# Side-chain swaps in a nanobody against a Nocardia β-sandwich protein

The target was an LtfC/p132/Gp6 β-sandwich domain-containing protein from Nocardia, possibly represented here by a single domain.

Target sequence: MLTLGAVAGRLRLALDPAADFVGRVQLQQPLGTPMPWPTGTSAWLHLSARGTSFDVQWPATISGSLMSWHQVAADVAAVPLTSWAELWLDYPDNPPFVWLKGPVESGCASAGFGGIVAVPGISDGAVAVPVPGPAGPPGSGEGGAAVIVTGTAGAALSGHRAVVRNASGAWVYADNQTAGHIGLPIGITTGAAASGDPVSVVMVGDLTEPSWAWTPGPIFLGAAGALTQSVPTSPALFVAQIAAATSGTTVFVDRSPSIAI

Starting nanobody (VHH) sequence: EVQLVESGGGLVQAGESLRLSCAASGSTSGFLKLGWYRQPPGKQREGVAAISGDGSIEYAESVKGRFAISKANAKNTVYLQMNSLRPEDTAVYYCKVLIGFTAYWGQGTQVTVSS

The two are predicted to dock like this:
């Protein structure tokens, strides 16, 4: 088989027609070391469907090492499932070219790229790594930048509960009746985890849970990882505000000083 | 087809200003990216400032706060205001528009900044 010129890699673009498409990749060289895209780089997804007039371009936002897309659900829903996707790159010193191509697939689309892929036209060993978005856009709106830490659950943890690191660095429920928790950084879990499993914890930023019914205002730490809008009293040893509800279903997690009582 | 003509380059002393203009002939409707690139002596061409089709603007870190890009739609012209010029800004400056999977380039204009 004779191959002339650069050959585009494989792309699988997973779209959920009922959801926004949020995709992010990070340029790294070597693997594990983020590297900024060359200044002036452009990228976009070109989607088309044979036998239709459907033909759109979804430009990427490039910031430092990140290349990302956010397409609203209406744009996603307009894409025929028979569509073909091309991911184009345009470096400052090269003509535009197709980096990756492949079919559009139906799926859960918060991160529409699979796997680590080589990036041509940069230094040897440059790769693009799919990056999980910030906990996907809350079902109700625009999130700010979030600080999310992944670690080991030190016990079985439910989602949307307050946690601290224990002495071994594992996450356990934060508790306002535990003196050793005074002054520790407190976060909120994004999902449930069994003991020993990975768990994601929001330290700063928006967190949305549709089953919540908060009144806008402060959120305090309770016992055993509980979140409460009642100001803690005896037998609590301290008061820590760990978040503020911005709507019935969304809180903004932020670090506040503890007040011993 | 789009043709781009740069003007406004020249020799200046450090700390002075220049304004580059890029006049486009032909339609730039539907552009994906439009902006300024430069090639310093002995180096690869690099991005300086650009306007994306959605109106967002980006700058190279080395020029932030000193350079400003703008577009005059009625004149089909893009500008680069270059303030507080430094010797390291010496380069051939190129205008580029990206439309319909094609990059169109101007011929370039020389900017030389003496110390």
């Amino acid at each position: 088989m004779l191959t002339l010129g650069a050959v585009a890699g494989r792309l699988r673009l997973a779209l959920d027609p009922a959801a926004d498409f949020v995709g992010r990749v990070q340029l790294q060289q070597p693997l594990g070391t983020p590297m900024p895209w060359p200044t002036g780089t452009s990228a976009w997804l070109h989607l088309s469907a044979r036998g239709t007039s459907f033909d759109v371009q979804w430009p990427a936002t490039i910031s430092g090492s990140l290349m990302s897309w956010h397409q609203v659900a209406a744009d996603v829903a307009a894409v025929p499932l028979t569509s073909w996707a091309e991911l184009w790159l345009d470096y400052p010193d090269n003509p535009p070219f197709v980096w990756l191509k492949g079919p559009v697939e139906s799926g859960c689309a918060s991160a529409g790229f699979g796997g680590i892929v080589a990036v041509p036209g940069i230094s040897d060993g440059a790769v693009a790594v799919p990056v999980p978005g910030p906990a996907g856009p809350p079902g109700s709106g625009e999130g700010g930048a979030a600080v999310i830490v992944t670690g080991t659950a030190g016990a079985a943890l439910s989602g949307h509960r307050a946690v601290v690191r224990n002495a071994s660095g594992a996450w356990v429920y934060a508790d306002n009746q535990t003196a050793g928790h005074i002054g520790l950084p407190i976060g909120i879990t994004t999902g449930a985890a069994a003991s020993g499993d990975p768990v994601s914890v929001v330290m700063v930023g928006d967190l949305t849970e549709p089953s919540w019914a908060w009144t806008p205002g402060p959120i305090f730490l309770g016992a055993a990882g509980a979140l409460t809008q009642s100001v803690p009293t005896s037998p609590a040893l301290f008061v820590a505000q760990i978040a503020a509800a911005t709507s019935g279903t969304t809180v903004f997690v932020d670090r506040s000083p503890s007040i011993a009582i | 087809e789009v043709q781009l003509v740069e003007s406004g380059g020249g020799l200046v002393q450090a700390g002075e200003s220049l304004r580059l203009s890029c006049a486009a002939s032909g339609s730039t409707s539907g552009f994906l990216k439009l902006g300024w690139y430069r090639q310093p002596p002995g180096k690869q061409r690099e991005g300086v400032a650009a306007i994306s089709g959605d109106g967002s603007i980006e700058y190279a870190e080395s020029v932030k706060g000193r350079f400003a890009i703008s577009k005059a739609n009625a004149k089909n012209t893009v500008y680069l205001q270059m303030n507080s010029l430094r010797p390291e800004d010496t380069a051939v400056y190129y205008c580029k528009v990206l439309i319909g999977f094609t990059a169109y380039w101007g011929q370039g204009t020389q900017v030389t900044v003496s110390s």

Numbering runs sequentially along each chain, without an antibody numbering scheme. All structures and changes in binding came from a computer model that assessed predicted interfaces, and none was measured.

The target site comprised strand residues Ser42, Trp44, His46, Asp55, Gln57, Pro59, Trp88 and Asp90, and loop residues Thr39, Gly40, Thr41, Pro92, Asp93 and Pro96. The starting binder met the strands mainly through its complementarity-determining regions CDR1 and CDR3. In its framework, Tyr37 and Gly47 hydrogen-bonded to the backbone of target Gly40 and Thr39, respectively, and Arg45 formed a salt bridge with target Asp93.

Each variant was made from, and compared with, the best design so far, called the template. Swaps always refer to the binder.

## p.Phe101Pro and p.Ala103Pro

With p.Phe101Pro and p.Ala103Pro in CDR3, the variant ranked about level with the template. Phe101 had packed against target Trp44, His46, Gln57 and Trp88, whereas proline reached only Trp88. Position 103 stayed against target Pro96, and binder Arg45 gained a hydrogen bond to the backbone of target Pro92. That bond or a stiffer loop may have offset the lost packing. The template was retained.

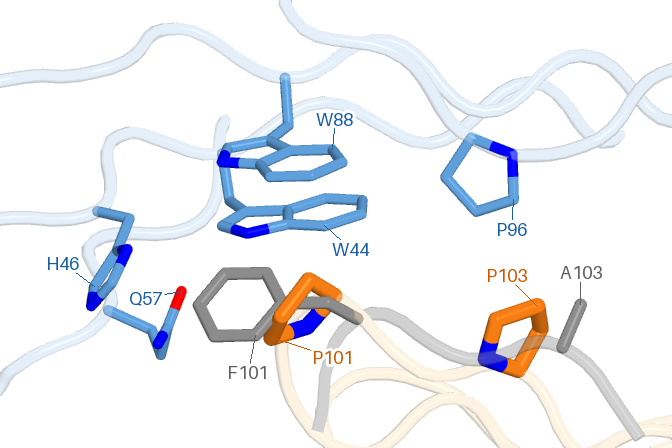
The swaps p.Phe101Pro and p.Ala103Pro (old side chains gray, new ones orange) beside target Trp44, His46, Gln57, Trp88 and Pro96 (blue). Each close-up shows one of several predicted models, with close polar atoms joined by dashes; the description keeps to bonds found in a majority of the models.

## p.Ala103Trp

The swap p.Ala103Trp was strongly disfavored by the calculation. Alanine's methyl group had rested on target Pro96, and with tryptophan no reliable complex was predicted. The indole probably needed more room than this spot offered.

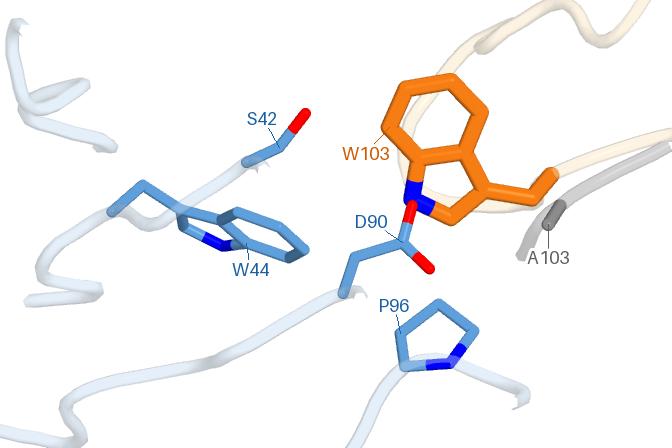
The p.Ala103Trp variant laid onto the template's pose, with target Trp44, Asp90 and Pro96.

## p.Leu32Val and p.Lys96Gln

Combining p.Leu32Val in CDR1 with p.Lys96Gln in CDR3 made binding much less likely, by the model, and left the docking uncertain. Leu32 had packed against target Trp44 and Pro59, while Lys96 had formed a salt bridge with target Asp90. Valine is shorter and glutamine uncharged, so either could have contributed.

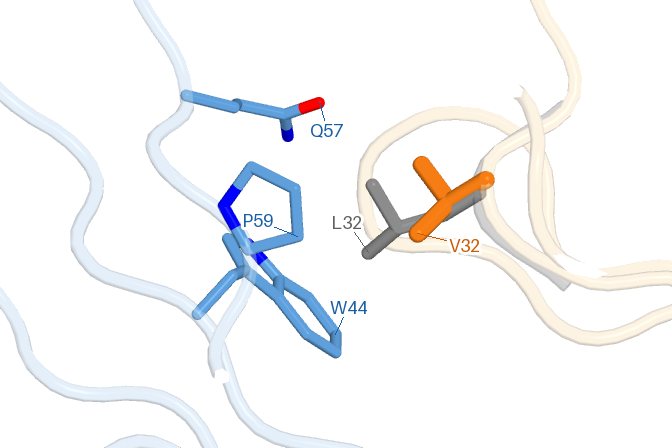
The swap p.Leu32Val overlaid on the template's pose, near target Trp44, Gln57 and Pro59.

## p.Leu32Pro and p.Leu98Asp

The pair p.Leu32Pro and p.Leu98Asp ranked far worse, with no dependable binding geometry. Both leucines had touched target Trp44, and Leu98, in CDR3, also lay against target Asp90. Proline might have distorted CDR1, and aspartate might have been repelled by Asp90; the effects could not be separated.

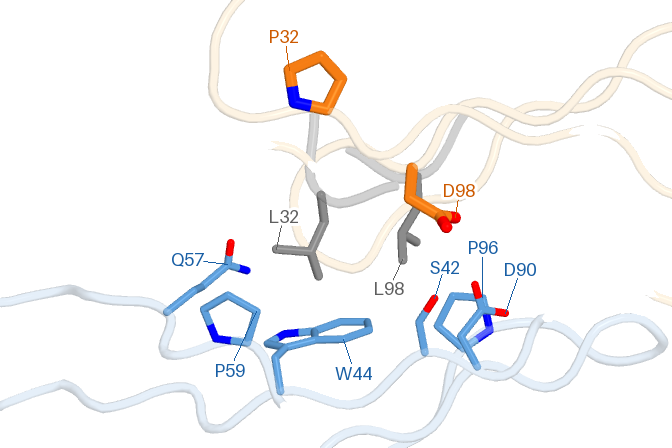
The swaps p.Leu32Pro and p.Leu98Asp overlaid on the template's pose, with target Trp44, Pro59 and Asp90.

## p.Lys33Ser

With p.Lys33Ser in CDR1, a much weaker binder was expected, and the model could not place it with confidence. Lys33 had hydrogen-bonded to the backbone of target Thr41 and leaned on Ser42. Serine can also donate a hydrogen bond, but presumably lacked the reach.

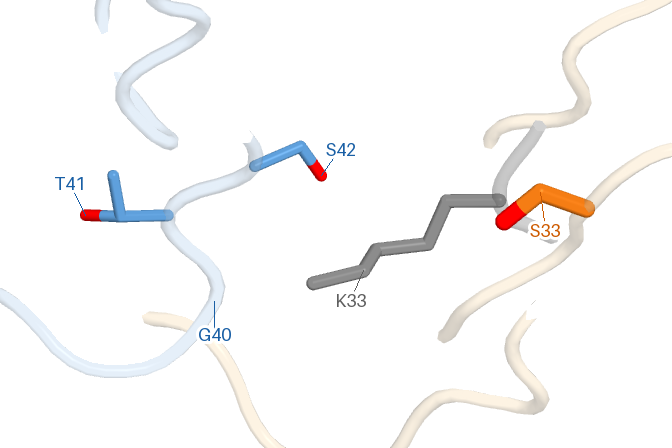
The p.Lys33Ser variant laid onto the template's pose, beside target Gly40, Thr41 and Ser42.

## p.Leu32Val

On its own, p.Leu32Val ranked far worse and gave no trustworthy complex. Valine is hydrophobic like leucine, but shorter and branched next to the backbone, so it probably could not cover target Trp44 and Pro59. This swap alone could have accounted for the earlier result with p.Lys96Gln.

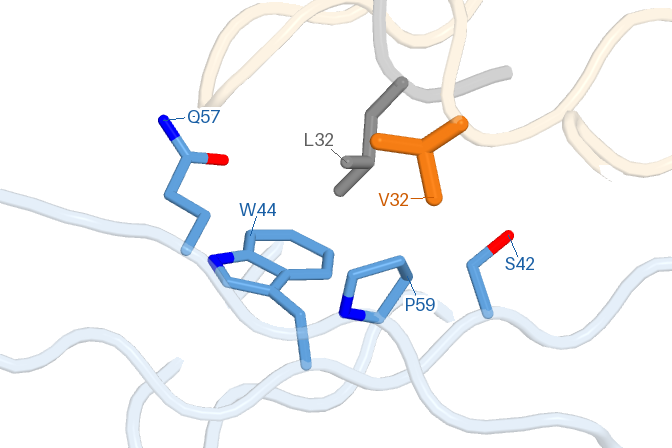
The swap p.Leu32Val with target Ser42, Trp44, Gln57 and Pro59.

## p.Leu32Val and p.Leu98Val

The calculation heavily disfavored p.Leu32Val together with p.Leu98Val, again finding no convincing arrangement. Both leucines that had flanked target Trp44 were shortened. Because the swap at position 32 was already so costly alone, little could be learned about valine at 98.

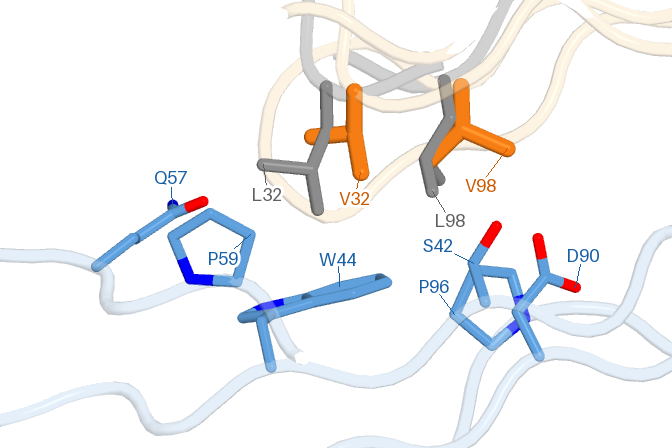
The swaps p.Leu32Val and p.Leu98Val near target Trp44, Pro59 and Asp90.

## p.Ala103Phe

The p.Ala103Phe variant was much less likely to bind, by the model, and its position on the target was unresolved. With alanine and proline accommodated against target Pro96, but neither aromatic residue, space appeared to be limiting. The starting design remained the template.

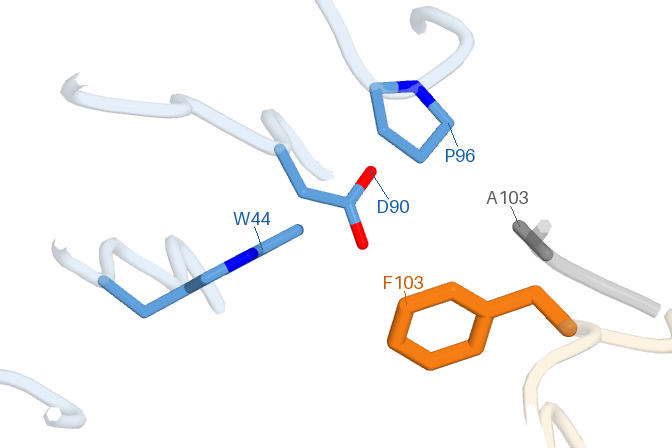
The p.Ala103Phe variant laid onto the template's pose, with target Trp44, Asp90 and Pro96.

## p.Lys96Arg and p.Phe101Met

Together, p.Lys96Arg and p.Phe101Met ranked far worse, yielding no credible complex. Arginine kept the charge that had paired with target Asp90, but on a bulkier group. Methionine replaced the ring beside target Trp44, His46, Gln57 and Trp88 with a flexible chain. Either change of shape could have been responsible.

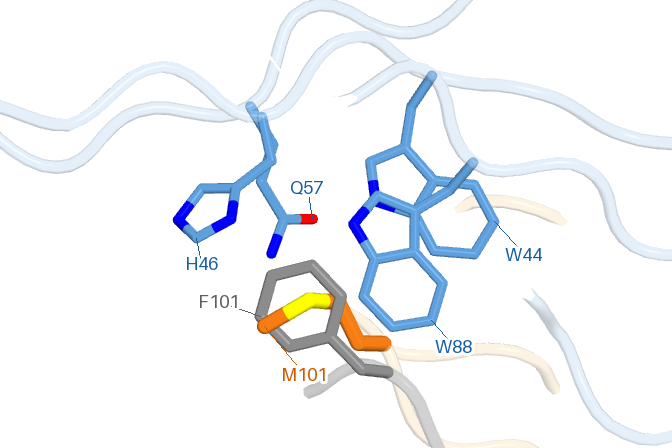
The swap p.Phe101Met beside target Trp44, His46, Gln57 and Trp88.

## p.Leu32Met and p.Gly100Arg

The combination of p.Leu32Met and p.Gly100Arg was strongly favored by the calculation. Gly100, in CDR3, had made no consistent contact, whereas arginine formed a salt bridge with target Asp55 and packed against Gln57. Met32 kept leucine's contact with target Trp44 and touched Gln57 in place of Pro59. Binder Glu58 also gained a hydrogen bond to the backbone of target Gly40.

The new charge pair offered a plausible explanation, although neither swap was tested alone. Both were carried into the new template.

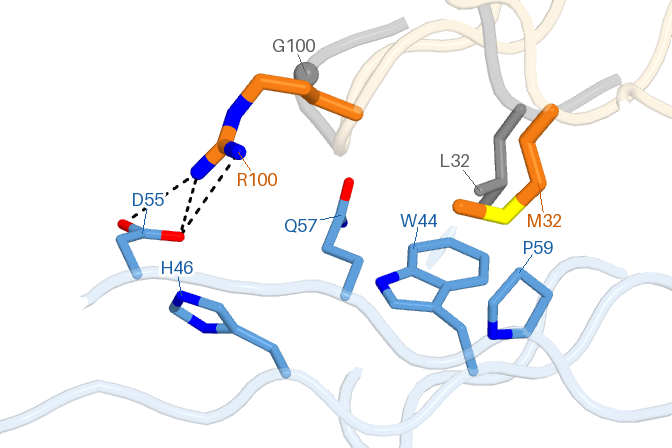
The swaps p.Leu32Met and p.Gly100Arg with target Trp44, Asp55, Gln57 and Pro59.

## p.Tyr59His and p.Phe101Val

Introducing p.Tyr59His in CDR2 and p.Phe101Val gave a variant expected to be a much weaker binder. Tyrosine and histidine at position 59 both only grazed target Thr39. Valine kept phenylalanine's contacts with target Trp44 and Trp88 but lost His46. Binder Lys33 gained packing on target Thr41, while binder Gln44 and Ala103 came away from target Asp93 and Pro96. These losses suggested a looser fit, though neither swap could be singled out.

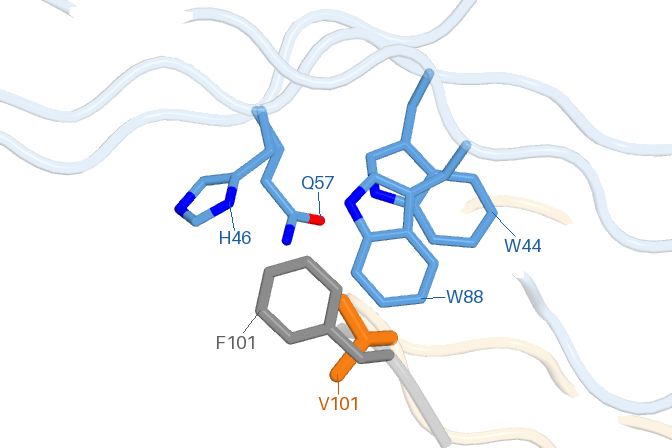
The swap p.Phe101Val near target Trp44, His46, Gln57 and Trp88.

## p.Met32Val

The p.Met32Val variant ranked far below the template. Methionine had packed against target Trp44 and Gln57, but valine merely brushed Gln57. Binder Lys33 traded packing on target Gly40 for a hydrogen bond to Ser42, and binder Gln44 and Arg45 lost their packing on target Asp93. Even with Arg100 present, position 32 seemed to need a side chain long enough to reach Trp44.

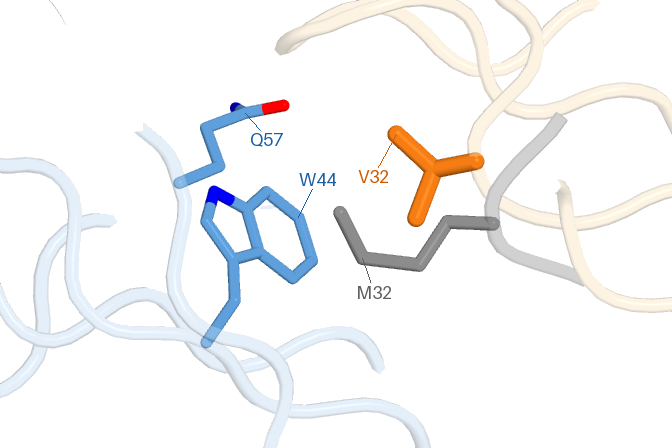
The swap p.Met32Val beside target Trp44 and Gln57.

## p.Lys96Trp and p.Arg100Tyr

The model found binding far less likely with p.Lys96Trp and p.Arg100Tyr, and settled on no reliable orientation. Neutral aromatics replaced the cationic partners of target Asp90 and Asp55. Lost salt bridges were a likely cause, but added bulk may also have mattered, and the swaps' individual shares were unknown.

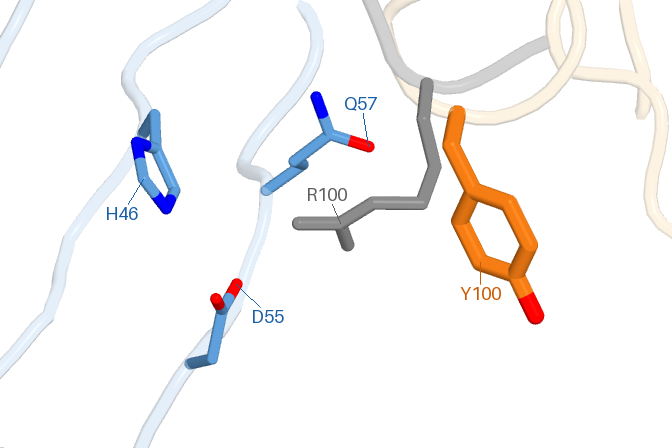
The swap p.Arg100Tyr overlaid on the template's pose, with target His46, Asp55 and Gln57.

## p.Phe101Leu

The single swap p.Phe101Leu was sharply disfavored by the calculation, leaving no well-supported complex. Leucine may have fitted target Trp44, His46 and Trp88 less well than the flat ring had. Hydrophobicity alone was apparently insufficient here.

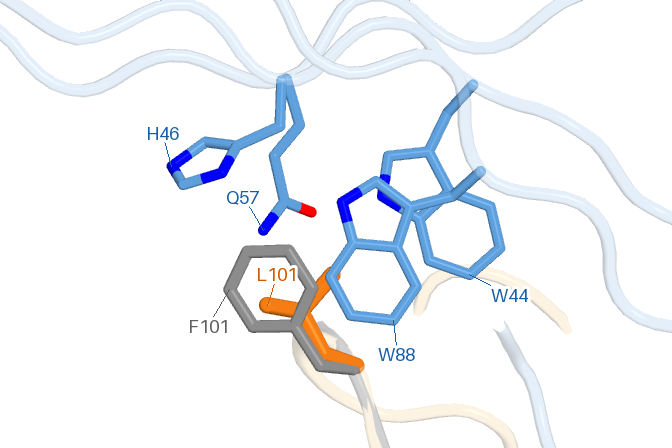
The swap p.Phe101Leu among target Trp44, His46, Gln57 and Trp88.

## p.Phe101Asn

With p.Phe101Asn, the variant was expected to be a stronger binder. Where phenylalanine had only packed, asparagine hydrogen-bonded to target Trp44, His46 and Gln57 while still resting against Trp44 and Trp88. Tryptophan and histidine rings carry nitrogens, so this aromatic patch also offered polar partners, which a small amide apparently suited.

Binder Lys33 exchanged packing on target Gly40 for a hydrogen bond to Ser42. Binder Glu58 lost its bond to target Gly40, and binder Ala60 its contact with target Thr39. This variant became the template.

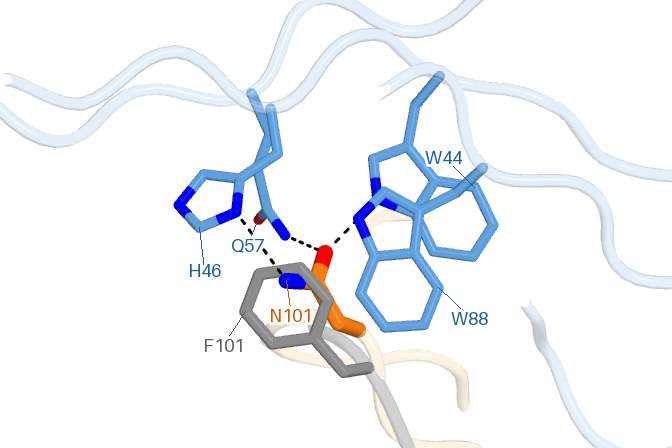
The swap p.Phe101Asn with target Trp44, His46, Gln57 and Trp88.

## p.Asn101Tyr

Next, p.Asn101Tyr ranked far worse. Tyrosine packed against target Trp44, His46, Gln57 and Trp88, but of asparagine's hydrogen bonds it kept only that to His46. Binder Lys33 lost its bond to target Ser42 while gaining packing there and on Gly40, and binder Glu58 came to touch target Thr39. The backbone hydrogen bond between binder Gly47 and target Thr39 disappeared. Broader packing seemingly did not repay the lost polar contacts.

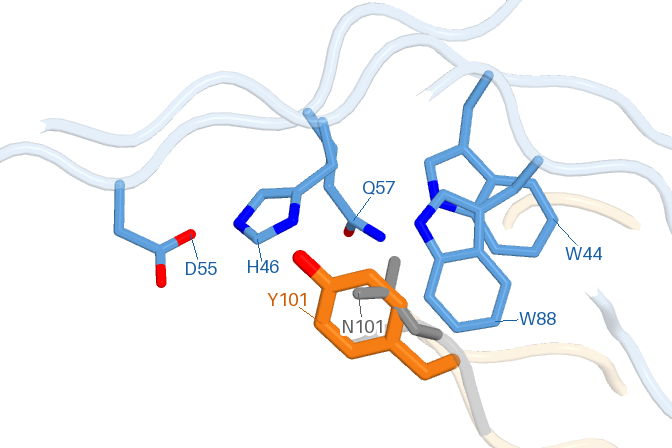
The swap p.Asn101Tyr near target Trp44, His46, Asp55, Gln57 and Trp88.

## p.Lys96Leu

The swap p.Lys96Leu was expected to give a much weaker binder, and its docking could not be established. Leucine could not replace lysine's salt bridge and would probably have left target Asp90 beside a nonpolar group. Unlike the earlier paired swaps, this one showed that Lys96 itself mattered to the prediction.

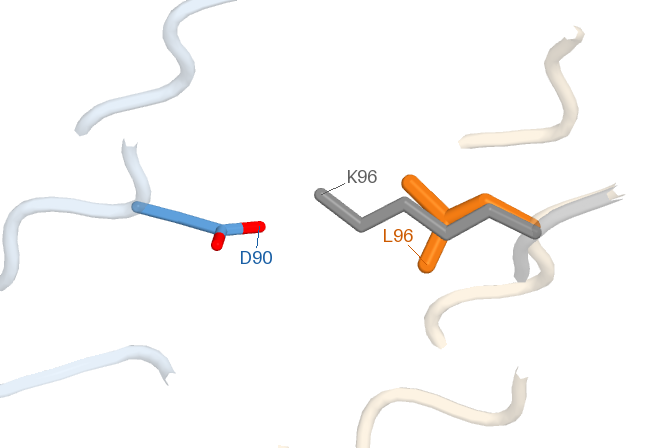
The p.Lys96Leu variant laid onto the template's pose, beside target Asp90.

## The resulting design

The best design overall carried p.Leu32Met, p.Gly100Arg and p.Phe101Asn. It ranked far better than the start, and its interface was predicted with moderate confidence.

Final sequence: EVQLVESGGGLVQAGESLRLSCAASGSTSGFMKLGWYRQPPGKQREGVAAISGDGSIEYAESVKGRFAISKANAKNTVYLQMNSLRPEDTAVYYCKVLIRNTAYWGQGTQVTVSS

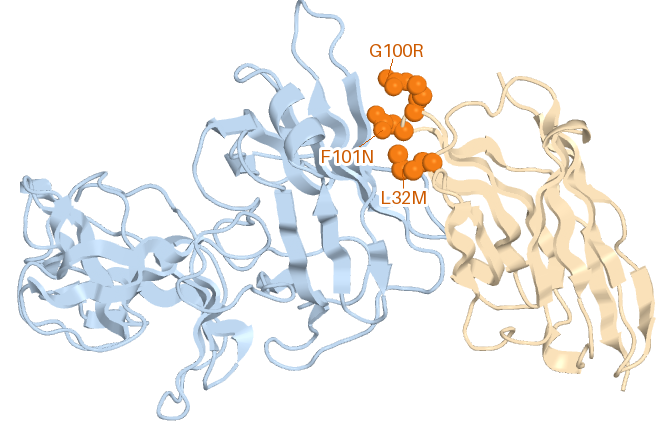
The whole final complex, with the target pale blue, the binder pale orange and side chains that differ from the start as orange spheres.

## What the target wants from a binder

The predictions favored an interface centered on target Trp44, contacted by a long hydrophobic residue at binder position 32, leucine at 98 and a hydrogen-bonding amide at 101 that also reached target His46 and Gln57. Around it, they favored Lys96 opposite target Asp90 and Arg100 opposite target Asp55, although Arg100 was introduced only alongside Met32. Lys33 supplied a long donor for target Thr41 and Ser42, and a compact residue at 103 suited target Pro96. Framework Tyr37, Gln44, Arg45 and Gly47 met the target's loops but were never varied.

The calculations argued against valine at 32, serine at 33, leucine in place of the charge at 96, leucine or tyrosine at 101, and aromatic bulk at 103. Reach, charge and well-placed hydrogen bonds appeared to count for more than added hydrophobic surface.